# Shaping a nanobody against the HopJ type III effector protein

The starting design was a 121-residue nanobody (VHH) set against a largely helical face of the HopJ type III effector protein. All structures and binding effects described here were computed, not measured.

Target sequence: MAQELLAQLQAGTAKFSDVLAYIEARYQHTPTAFQNGAQQNAATENQGSAKVFSFAKLQGLDQAQTLSLFAEHYASVLATPEGTDHQNIRQFMQNGWDGVKFEGQALTEK

Starting binder sequence: QVQLQESGGGLVQAGGSLRLSCAASGTIVSDSIPGWYRQAPGKEREFVAAIPSEDITFYADSVKGRFTISRDNAKNTVYLQMNSLKPEDTAVYYCAVFNLNLRPRDQRWYWGQGTQVTVSS

Structure prediction before any mutation:
């Protein structure tokens, strides 16, 4: 399932909006709070990241595969190594899955 | 200590090719996110390419289709193949890695000292 999406990202044919559309076609999203390293995300914040992390966990993706799902936003982080934007991406780069904790289920199958 | 040693730079005519190498020690390339960055005189450092995994690569728009980043984990080395070089590619090229092993340190990016690439018209 996720491997086709990862191949499209590698080929440069998918954007972050395509990643979200892929997830939303297959899962019902419930806004959910989550911790990611030093970044605390309320249920009203960063729910695109909540979808990506929850989907990646369900698919068993490793840290590198998960980061690639952020598409052009991950590219932007890599282009600015000393930047402070996109903290959910930067925190996941530093801490990986060990730093991620959800307060509930953000995604359920349709 | 982490050390990154770039090599392969030099003078080349426009349309030519160069292959840059970055030998790493004190860190494991397969446990990192390697990338190449460049800085032309009087300009800010800019992103060229990154290879977060064997299957996932990113390129700046200005180099897509001409440059290829790769790595050889057995040699702990990162490469940048540069084809169809243009004078605009003239810069110091830096290898960098972001360490994915989660150690509590202030800085996770490690940088080489750079190698000069000069493309003449």
């Amino acid at each position: 399932m996720a491997q086709e999406l990862l191949a499209q990202l590698q080929a440069g044919t998918a954007k972050f909006s395509d990643v979200l559309a892929y997830i939303e076609a297959r899962y019902q999203h419930t806004p959910t709070a989550f911790q990611n390293g030093a970044q605390q995300n309320a249920a009203t914040e960063n729910q695109g990241s909540a979808k990506v992390f929850s989907f990646a966990k369900l698919q068993g993706l490793d840290q590198a595969q998960t980061l690639s799902l952020f598409a052009e936003h991950y590219a932007s982080v890599l282009a600015t190594p000393e930047g402070t934007d996109h903290q959910n991406i930067r925190q996941f780069m530093q801490n990986g899955w060990d730093g991620v904790k959800f307060e509930g289920q953000a995604l359920t199958e349709k | 200590q982490v050390q990154l040693q770039e090599s392969g730079g030099g003078l080349v005519q426009a349309g030519g090719s160069l292959r840059l190498s970055c030998a790493a020690s004190g860190t494991i390339v397969s446990d990192s996110i390697p990338g190449w960055y460049r800085q032309a005189p009087g300009k800010e450092r800019e992103f060229v390419a990154a290879i977060p995994s064997e299957d996932i690569t990113f390129y700046a728009d200005s180099v897509k289709g001409r440059f290829t980043i790769s790595r050889d984990n057995a040699k702990n080395t990162v490469y940048l193949q540069m084809n169809s070089l243009k004078p605009e590619d003239t810069a110091v090229y830096y290898c960098a890695v972001f360490n994915l092993n989660l150690r509590p340190r202030d800085q996770r990016w490690y940088w080489g000292q750079g190698t000069q690439v000069t493309v003449s018209s």

Numbering runs sequentially along each chain, not by an antibody scheme. Binder I33 (CDR1), F47 (framework), F58 (CDR2) and W109 (CDR3) surrounded target L78, whose backbone formed a hydrogen bond with framework Y37. Binder Y37, W109 and W111 lay against target P81. CDR2 also reached target Q10 and Y74, while CDR3 met target Q63, M93 and Q94.

Each variant was built on and compared with the reference, the best design up to that point.

## 1. L100G + W109R

In CDR3, L100 touched target Q63, and W109 covered target L78 and P81. The variant ranked far worse. Glycine only grazed target M93 and Q94, and arginine kept target P81 but lost L78. Both changes removed hydrophobic surface, a likely cost that new contacts from binder I33 and I56 did not repay.

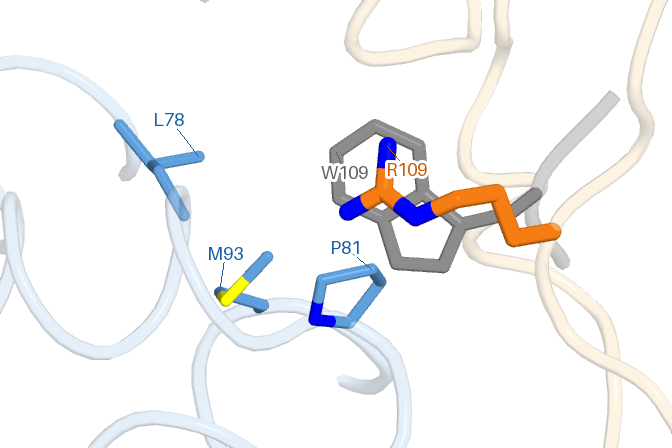
W109R beside target L78, P81 and M93, with the old side chain gray, the new one orange and target residues blue. These views use one predicted model apiece and draw its polar contacts as dashes; some don't hold up in repeat predictions, and the text doesn't count them.

## 2. I56V + F98L + L102Q

I56 in CDR2 brushed target Q10 and S68; in CDR3, F98 rested on target M93 and Q94, while L102 had no lasting contact. The modelled interaction became weaker. V56 remained marginal, Q102 stayed free, and L98 scarcely reached target M93. Binder W109 also left target L78, so the lost ring may have supported neighboring packing.

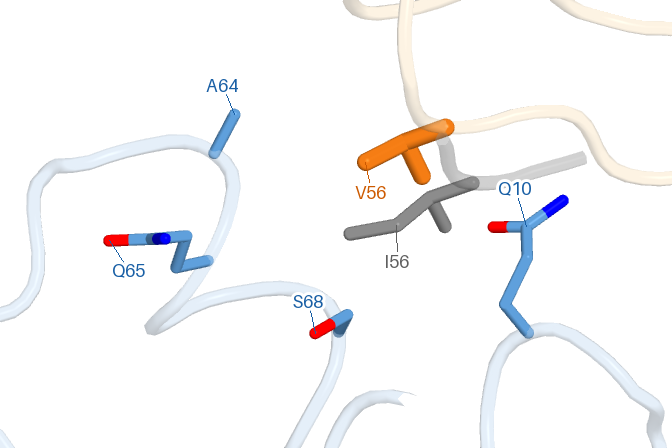
I56V near target Q10, A64, Q65 and S68.

## 3. D31T + P52V + D55G

D31 in CDR1 did not engage the target, whereas P52 and D55 in CDR2 met target Y74 and Q10, respectively. The variant ranked about the same, and the starting design remained the reference. Valine preserved its contact, while glycine's became faint. New packing of binder I56 and F58 against target L9 and A71 may have offset that loss.

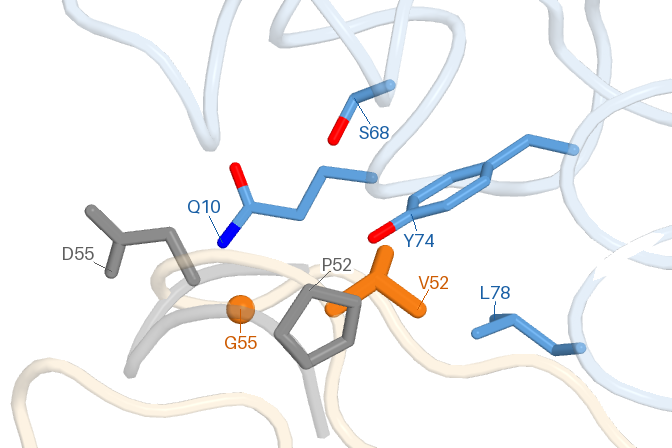
P52V and D55G with target Q10, S68, Y74 and L78.

## 4. D31T + S53P

Neither D31 in CDR1 nor S53 in CDR2 had a consistent partner on the target. Together the changes were predicted to stabilize the complex, and both entered the reference. T31 remained unengaged, but P53 settled against target A64, and binder E54 reached target Q65, despite approaching the like charge of target D62. Proline restricts the backbone and may have held CDR2 in a suitable shape, although it was not tested alone.

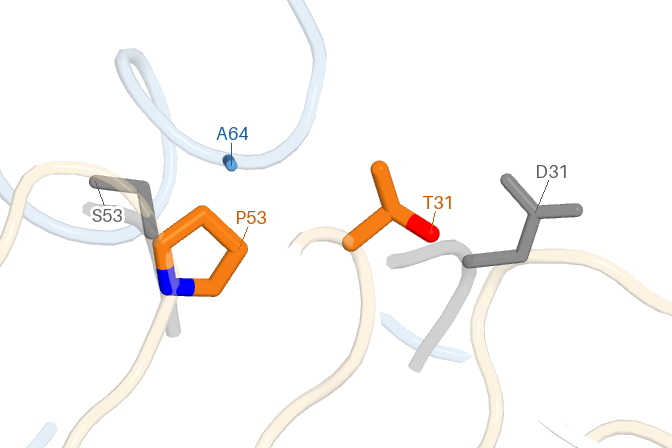
S53P and D31T, shown with target A64.

## 5. W109H

The large indole of W109 in CDR3 spanned target L78 and P81. With histidine there, the binder was predicted to bind more weakly. H109 reached only target P81, and binder P104 lost a backbone hydrogen bond to target Q94. The smaller, more polar ring probably covered this hydrophobic patch less well.

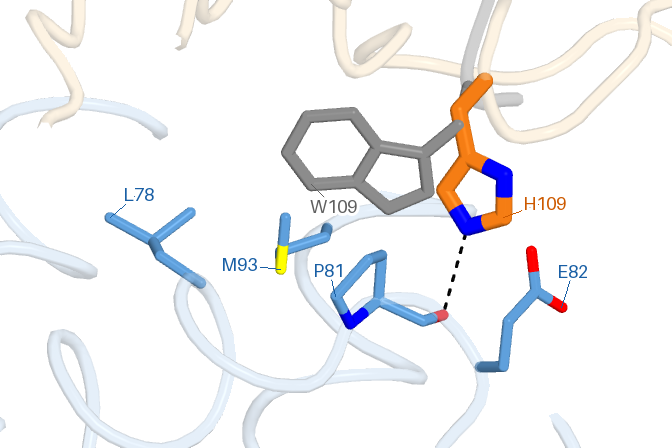
W109H beside target L78, P81, E82 and M93.

## 6. I56V + F98L + P104F

I56 in CDR2 now lay against target L9 and Q10. In CDR3, F98 touched target M93, and the P104 backbone hydrogen-bonded to target Q94. The modelled interaction became much weaker. L98 retained its partner, but V56 lost target L9 and F104 lost the hydrogen bond. Binder Q107 also lost its backbone bond to target Q94, and binder W109 left target L78, suggesting that CDR3 had shifted, perhaps for want of proline's rigidity.

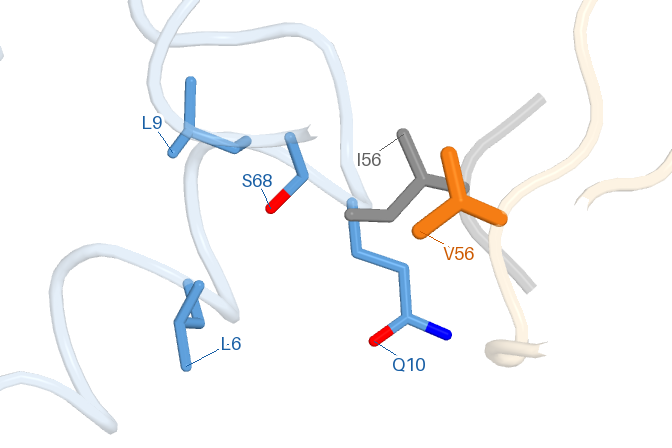
I56V among target L6, L9, Q10 and S68.

## 7. P52V

P52 in CDR2 leaned on the ring of target Y74. The valine variant ranked better and became the reference. V52 kept that contact, while binder E54 gained packing against target A64 and hydrogen bonds to target S68 and the Q65 backbone. The benefit probably came from repositioning the loop. Variant 3 had included the same change without a gain, but it lacked P53 and carried D55G, so context appeared to matter.

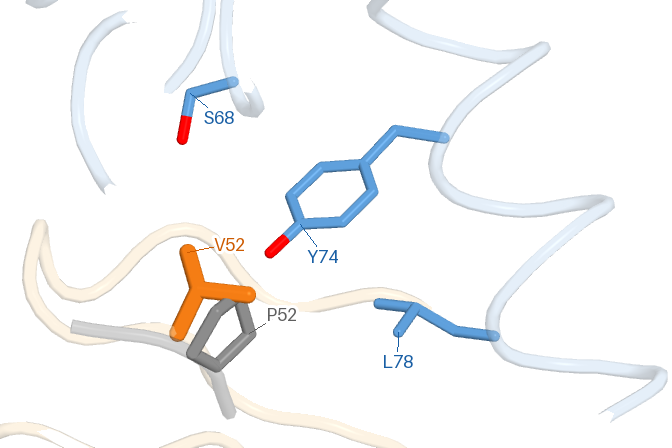
P52V beside target S68, Y74 and L78.

## 8. P34A + N99D + Q107R

P34 in CDR1 and N99 in CDR3 made no persistent target contact; Q107 in CDR3 hydrogen-bonded to target Q63 and the Q94 backbone. This variant was predicted to bind more tightly, and all three changes were carried forward.

A34 and D99 stayed out of contact. R107 gave up target Q63, kept the bond to the target Q94 backbone, and also engaged that residue through its own backbone. Binder A50 and L100 gained contact with target L78 and L67, respectively, although binder N101 lost a bond to target Q63. Closer hydrophobic packing may explain the gain, which could not be assigned to any one change.

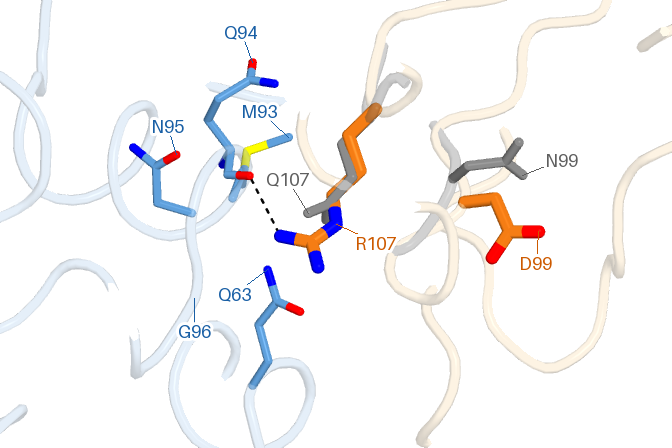
Q107R and N99D with target Q63, M93, Q94, N95 and G96.

## 9. I56A + W109V

I56 in CDR2 contacted target L9 and Q10, and W109 in CDR3 bridged target L78 and P81. Shrinking both was predicted to destabilize the complex. The new side chains kept only target Q10 and P81, and binder E54 lost its bonds to target Q65 and S68. Though still nonpolar, both replacements were probably too short to reach the target's leucines.

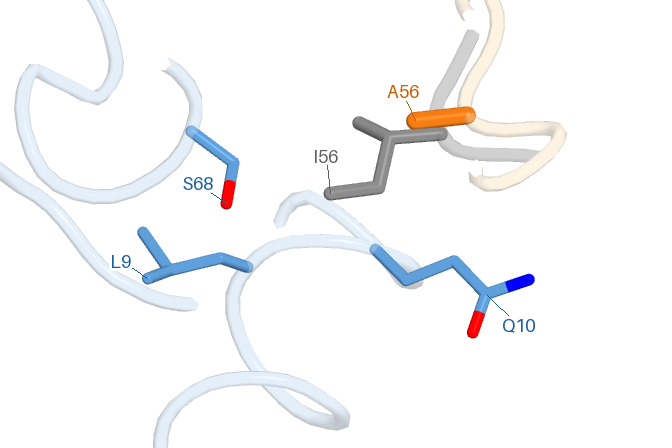
I56A near target L9, Q10 and S68.

## 10. W109F

W109 in CDR3 again began on target L78 and P81. The modelled interaction was essentially unchanged, and the reference kept tryptophan. F109 lay against target P81 and M93, while binder A50 lost target L78. Unlike histidine, this hydrophobic ring found an alternative partner, which may have compensated.

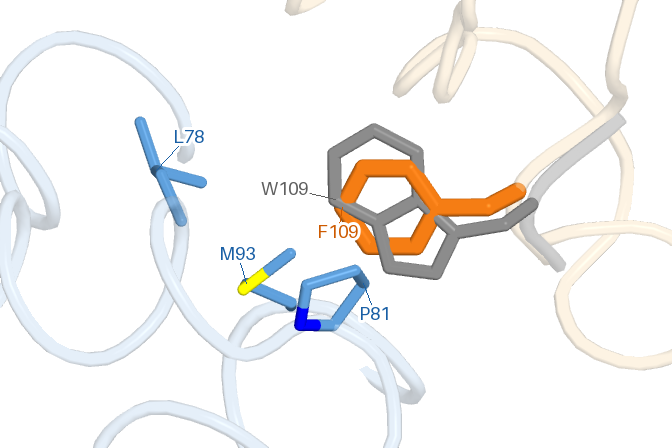
W109F beside target L78, P81 and M93.

## 11. D55W + I56V + F98R

In CDR2, D55 skimmed target Q10 and I56 touched target L9 and Q10; F98 in CDR3 sat on target M93. The combination ranked worse. All three positions kept their contacts, and R98 added a hydrogen bond to target Q94. The cost may have arisen elsewhere: binder A50 left target L78, and binder E54 and R107 lost bonds to target Q65 and Q94, respectively.

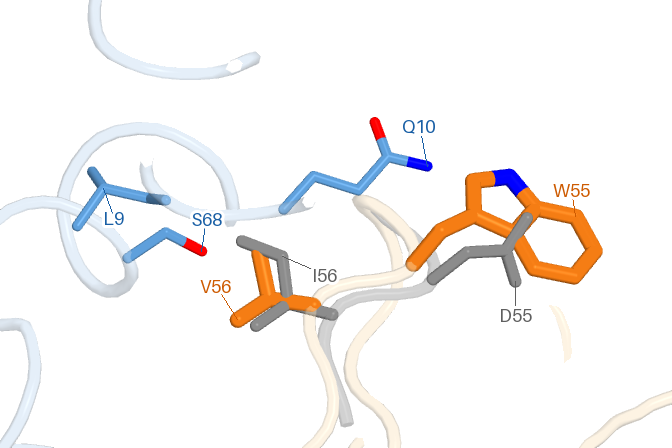
I56V and D55W with target L9, Q10 and S68.

## 12. V52Y + L100G + P104D

V52 in CDR2 met target Y74. In CDR3, L100 nestled among target Q63, A64 and L67, and the P104 backbone bonded to target Q94. Predicted binding was far weaker. The binder could not be placed reliably, so no new contacts could be read. Crowding by tyrosine and loosening of CDR3 were both plausible causes.

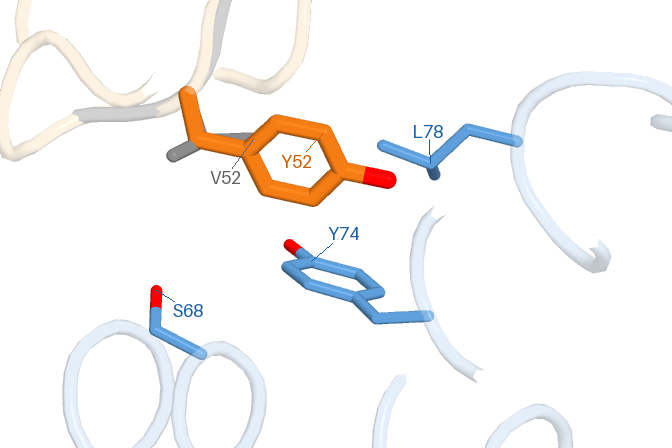
V52Y near target S68, Y74 and L78, with the variant laid onto the reference's pose.

## 13. I33S + P53V + F98S

I33 in CDR1 touched target Y74 and L78, P53 in CDR2 met target A64, and F98 in CDR3 covered target M93. The changes were predicted to destabilize the complex greatly. V53 kept its partner, but S33 traded its packing for a hydrogen bond to target Y74, and S98 hardly reached target M93. Small polar side chains probably could not replace the buried hydrophobic surface.

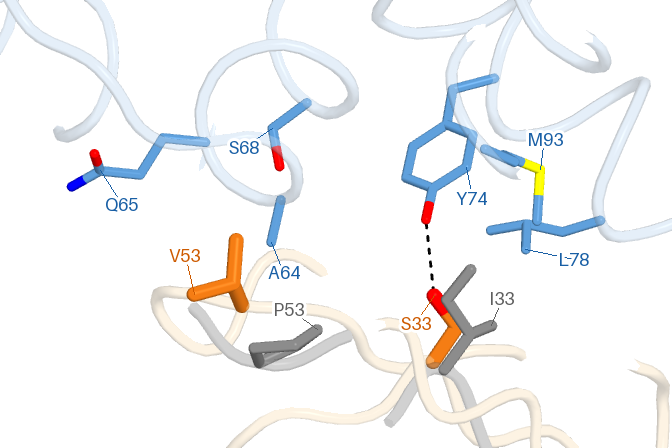
I33S and P53V among target A64, Q65, S68, Y74, L78 and M93.

## 14. D55G + F98Y

D55 in CDR2 lightly touched target Q10, and F98 in CDR3 rested on target M93. The variant ranked level with the reference and was not adopted. G55 remained peripheral. Y98 preserved the ring's packing and hydrogen-bonded to the backbone of target M93 and Q94. The cost of stripping water from its hydroxyl, or the lost contact between binder A50 and target L78, may have cancelled any gain.

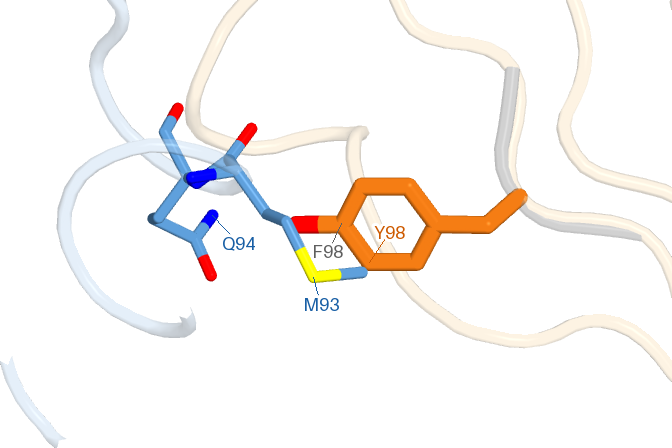
F98Y beside target M93 and Q94.

## 15. I33R + F98M

I33 in CDR1 sat against target Y74 and L78, and F98 in CDR3 against target M93. The modelled interaction weakened sharply. No dependable arrangement of the complex emerged, leaving no contacts to explain why. A long, charged arginine would probably fit the hydrophobic center poorly, though losing the aromatic ring may also have mattered.

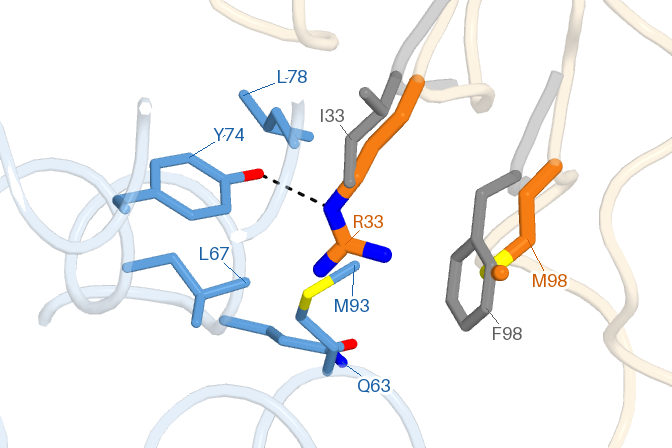
I33R and F98M with target Q63, L67, Y74, L78 and M93.

## 16. F98E

Here F98, the CDR3 partner of target M93, was changed alone. The variant ranked far worse. Glutamate made only glancing contact with that methionine, and no other contacts changed. The likely penalty was the exchange of a broad nonpolar face for a carboxylate, which favors water over a hydrophobic neighbor.

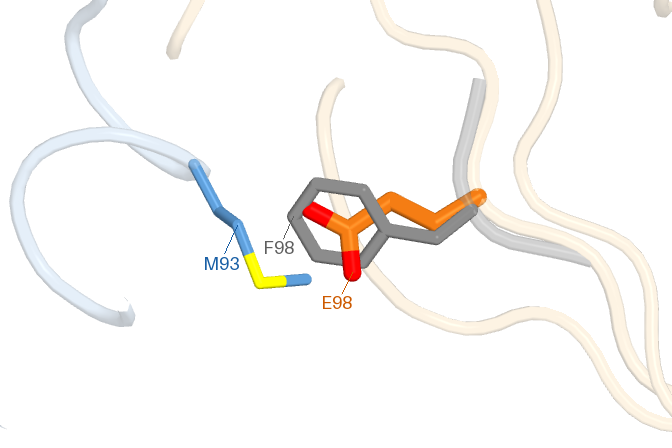
F98E beside target M93.

## 17. I28S + N101A

Neither I28 in CDR1 nor N101 in CDR3 held a stable target contact in the reference. Predicted binding stayed about the same, and neither change was kept. S28 and A101 were likewise unengaged, which probably explained the tolerance.

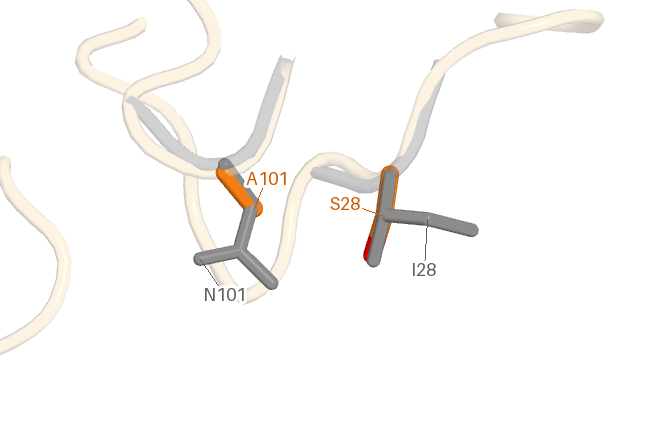
I28S and N101A, with no target residue close enough to be drawn.

## 18. D55R

D55 in CDR2 only brushed target Q10. Reversing its charge left the modelled interaction much as it was, and the reference stood. R55 touched the same neutral residue just as lightly, suggesting that charge mattered little at this edge.

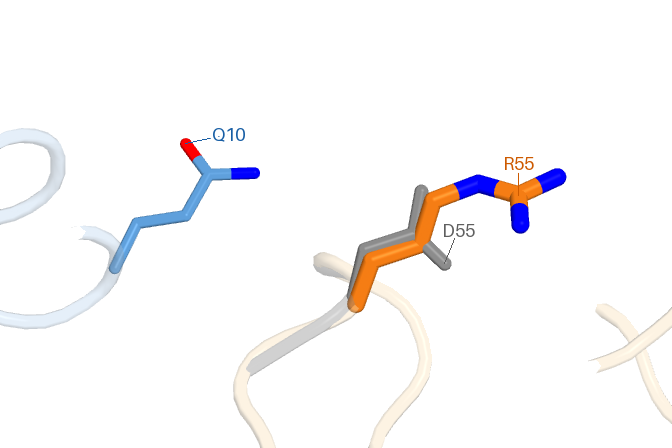
D55R near target Q10.

## The final design and what this target wants

Variant 8 was the best design overall and ranked far better than the start. It carried D31T + P34A + P52V + S53P + N99D + Q107R, and its interface was predicted with confidence.

Final binder sequence: QVQLQESGGGLVQAGGSLRLSCAASGTIVSTSIAGWYRQAPGKEREFVAAIVPEDITFYADSVKGRFTISRDNAKNTVYLQMNSLKPEDTAVYYCAVFDLNLRPRDRRWYWGQGTQVTVSS

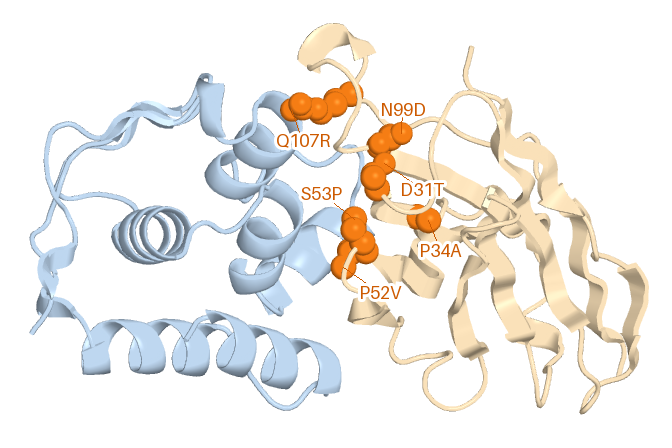
The whole final complex, with the target pale blue, the binder pale orange and side chains that differ from the start as orange spheres.

The predictions favored a hydrophobic cover over target Y74, L78, P81 and M93. Binder I33, Y37, F47, A50, F58, F98, W109 and W111 supplied it, though only positions 33, 98 and 109 were varied. Position 98 did best with phenylalanine or tyrosine, and 109 with tryptophan or phenylalanine. Position 33 appeared to need a nonpolar side chain, but was never changed alone.

Around that center, the predictions favored compact V52 and P53 in CDR2, with E54 bonding to target Q65 and S68, and I56 reaching target L9. In CDR3 they favored L100 against target L67, with P104 and R107 bonding to target Q94. Binder positions 28, 55 and 101 tolerated substitution.

The changes to avoid, by these predictions, were small or charged residues in the hydrophobic center, and combinations that put glycine at 100 or removed proline at 104. New hydrogen bonds did not rescue lost packing; the gains came with changes that preserved the center and seemed to seat the surrounding loops better.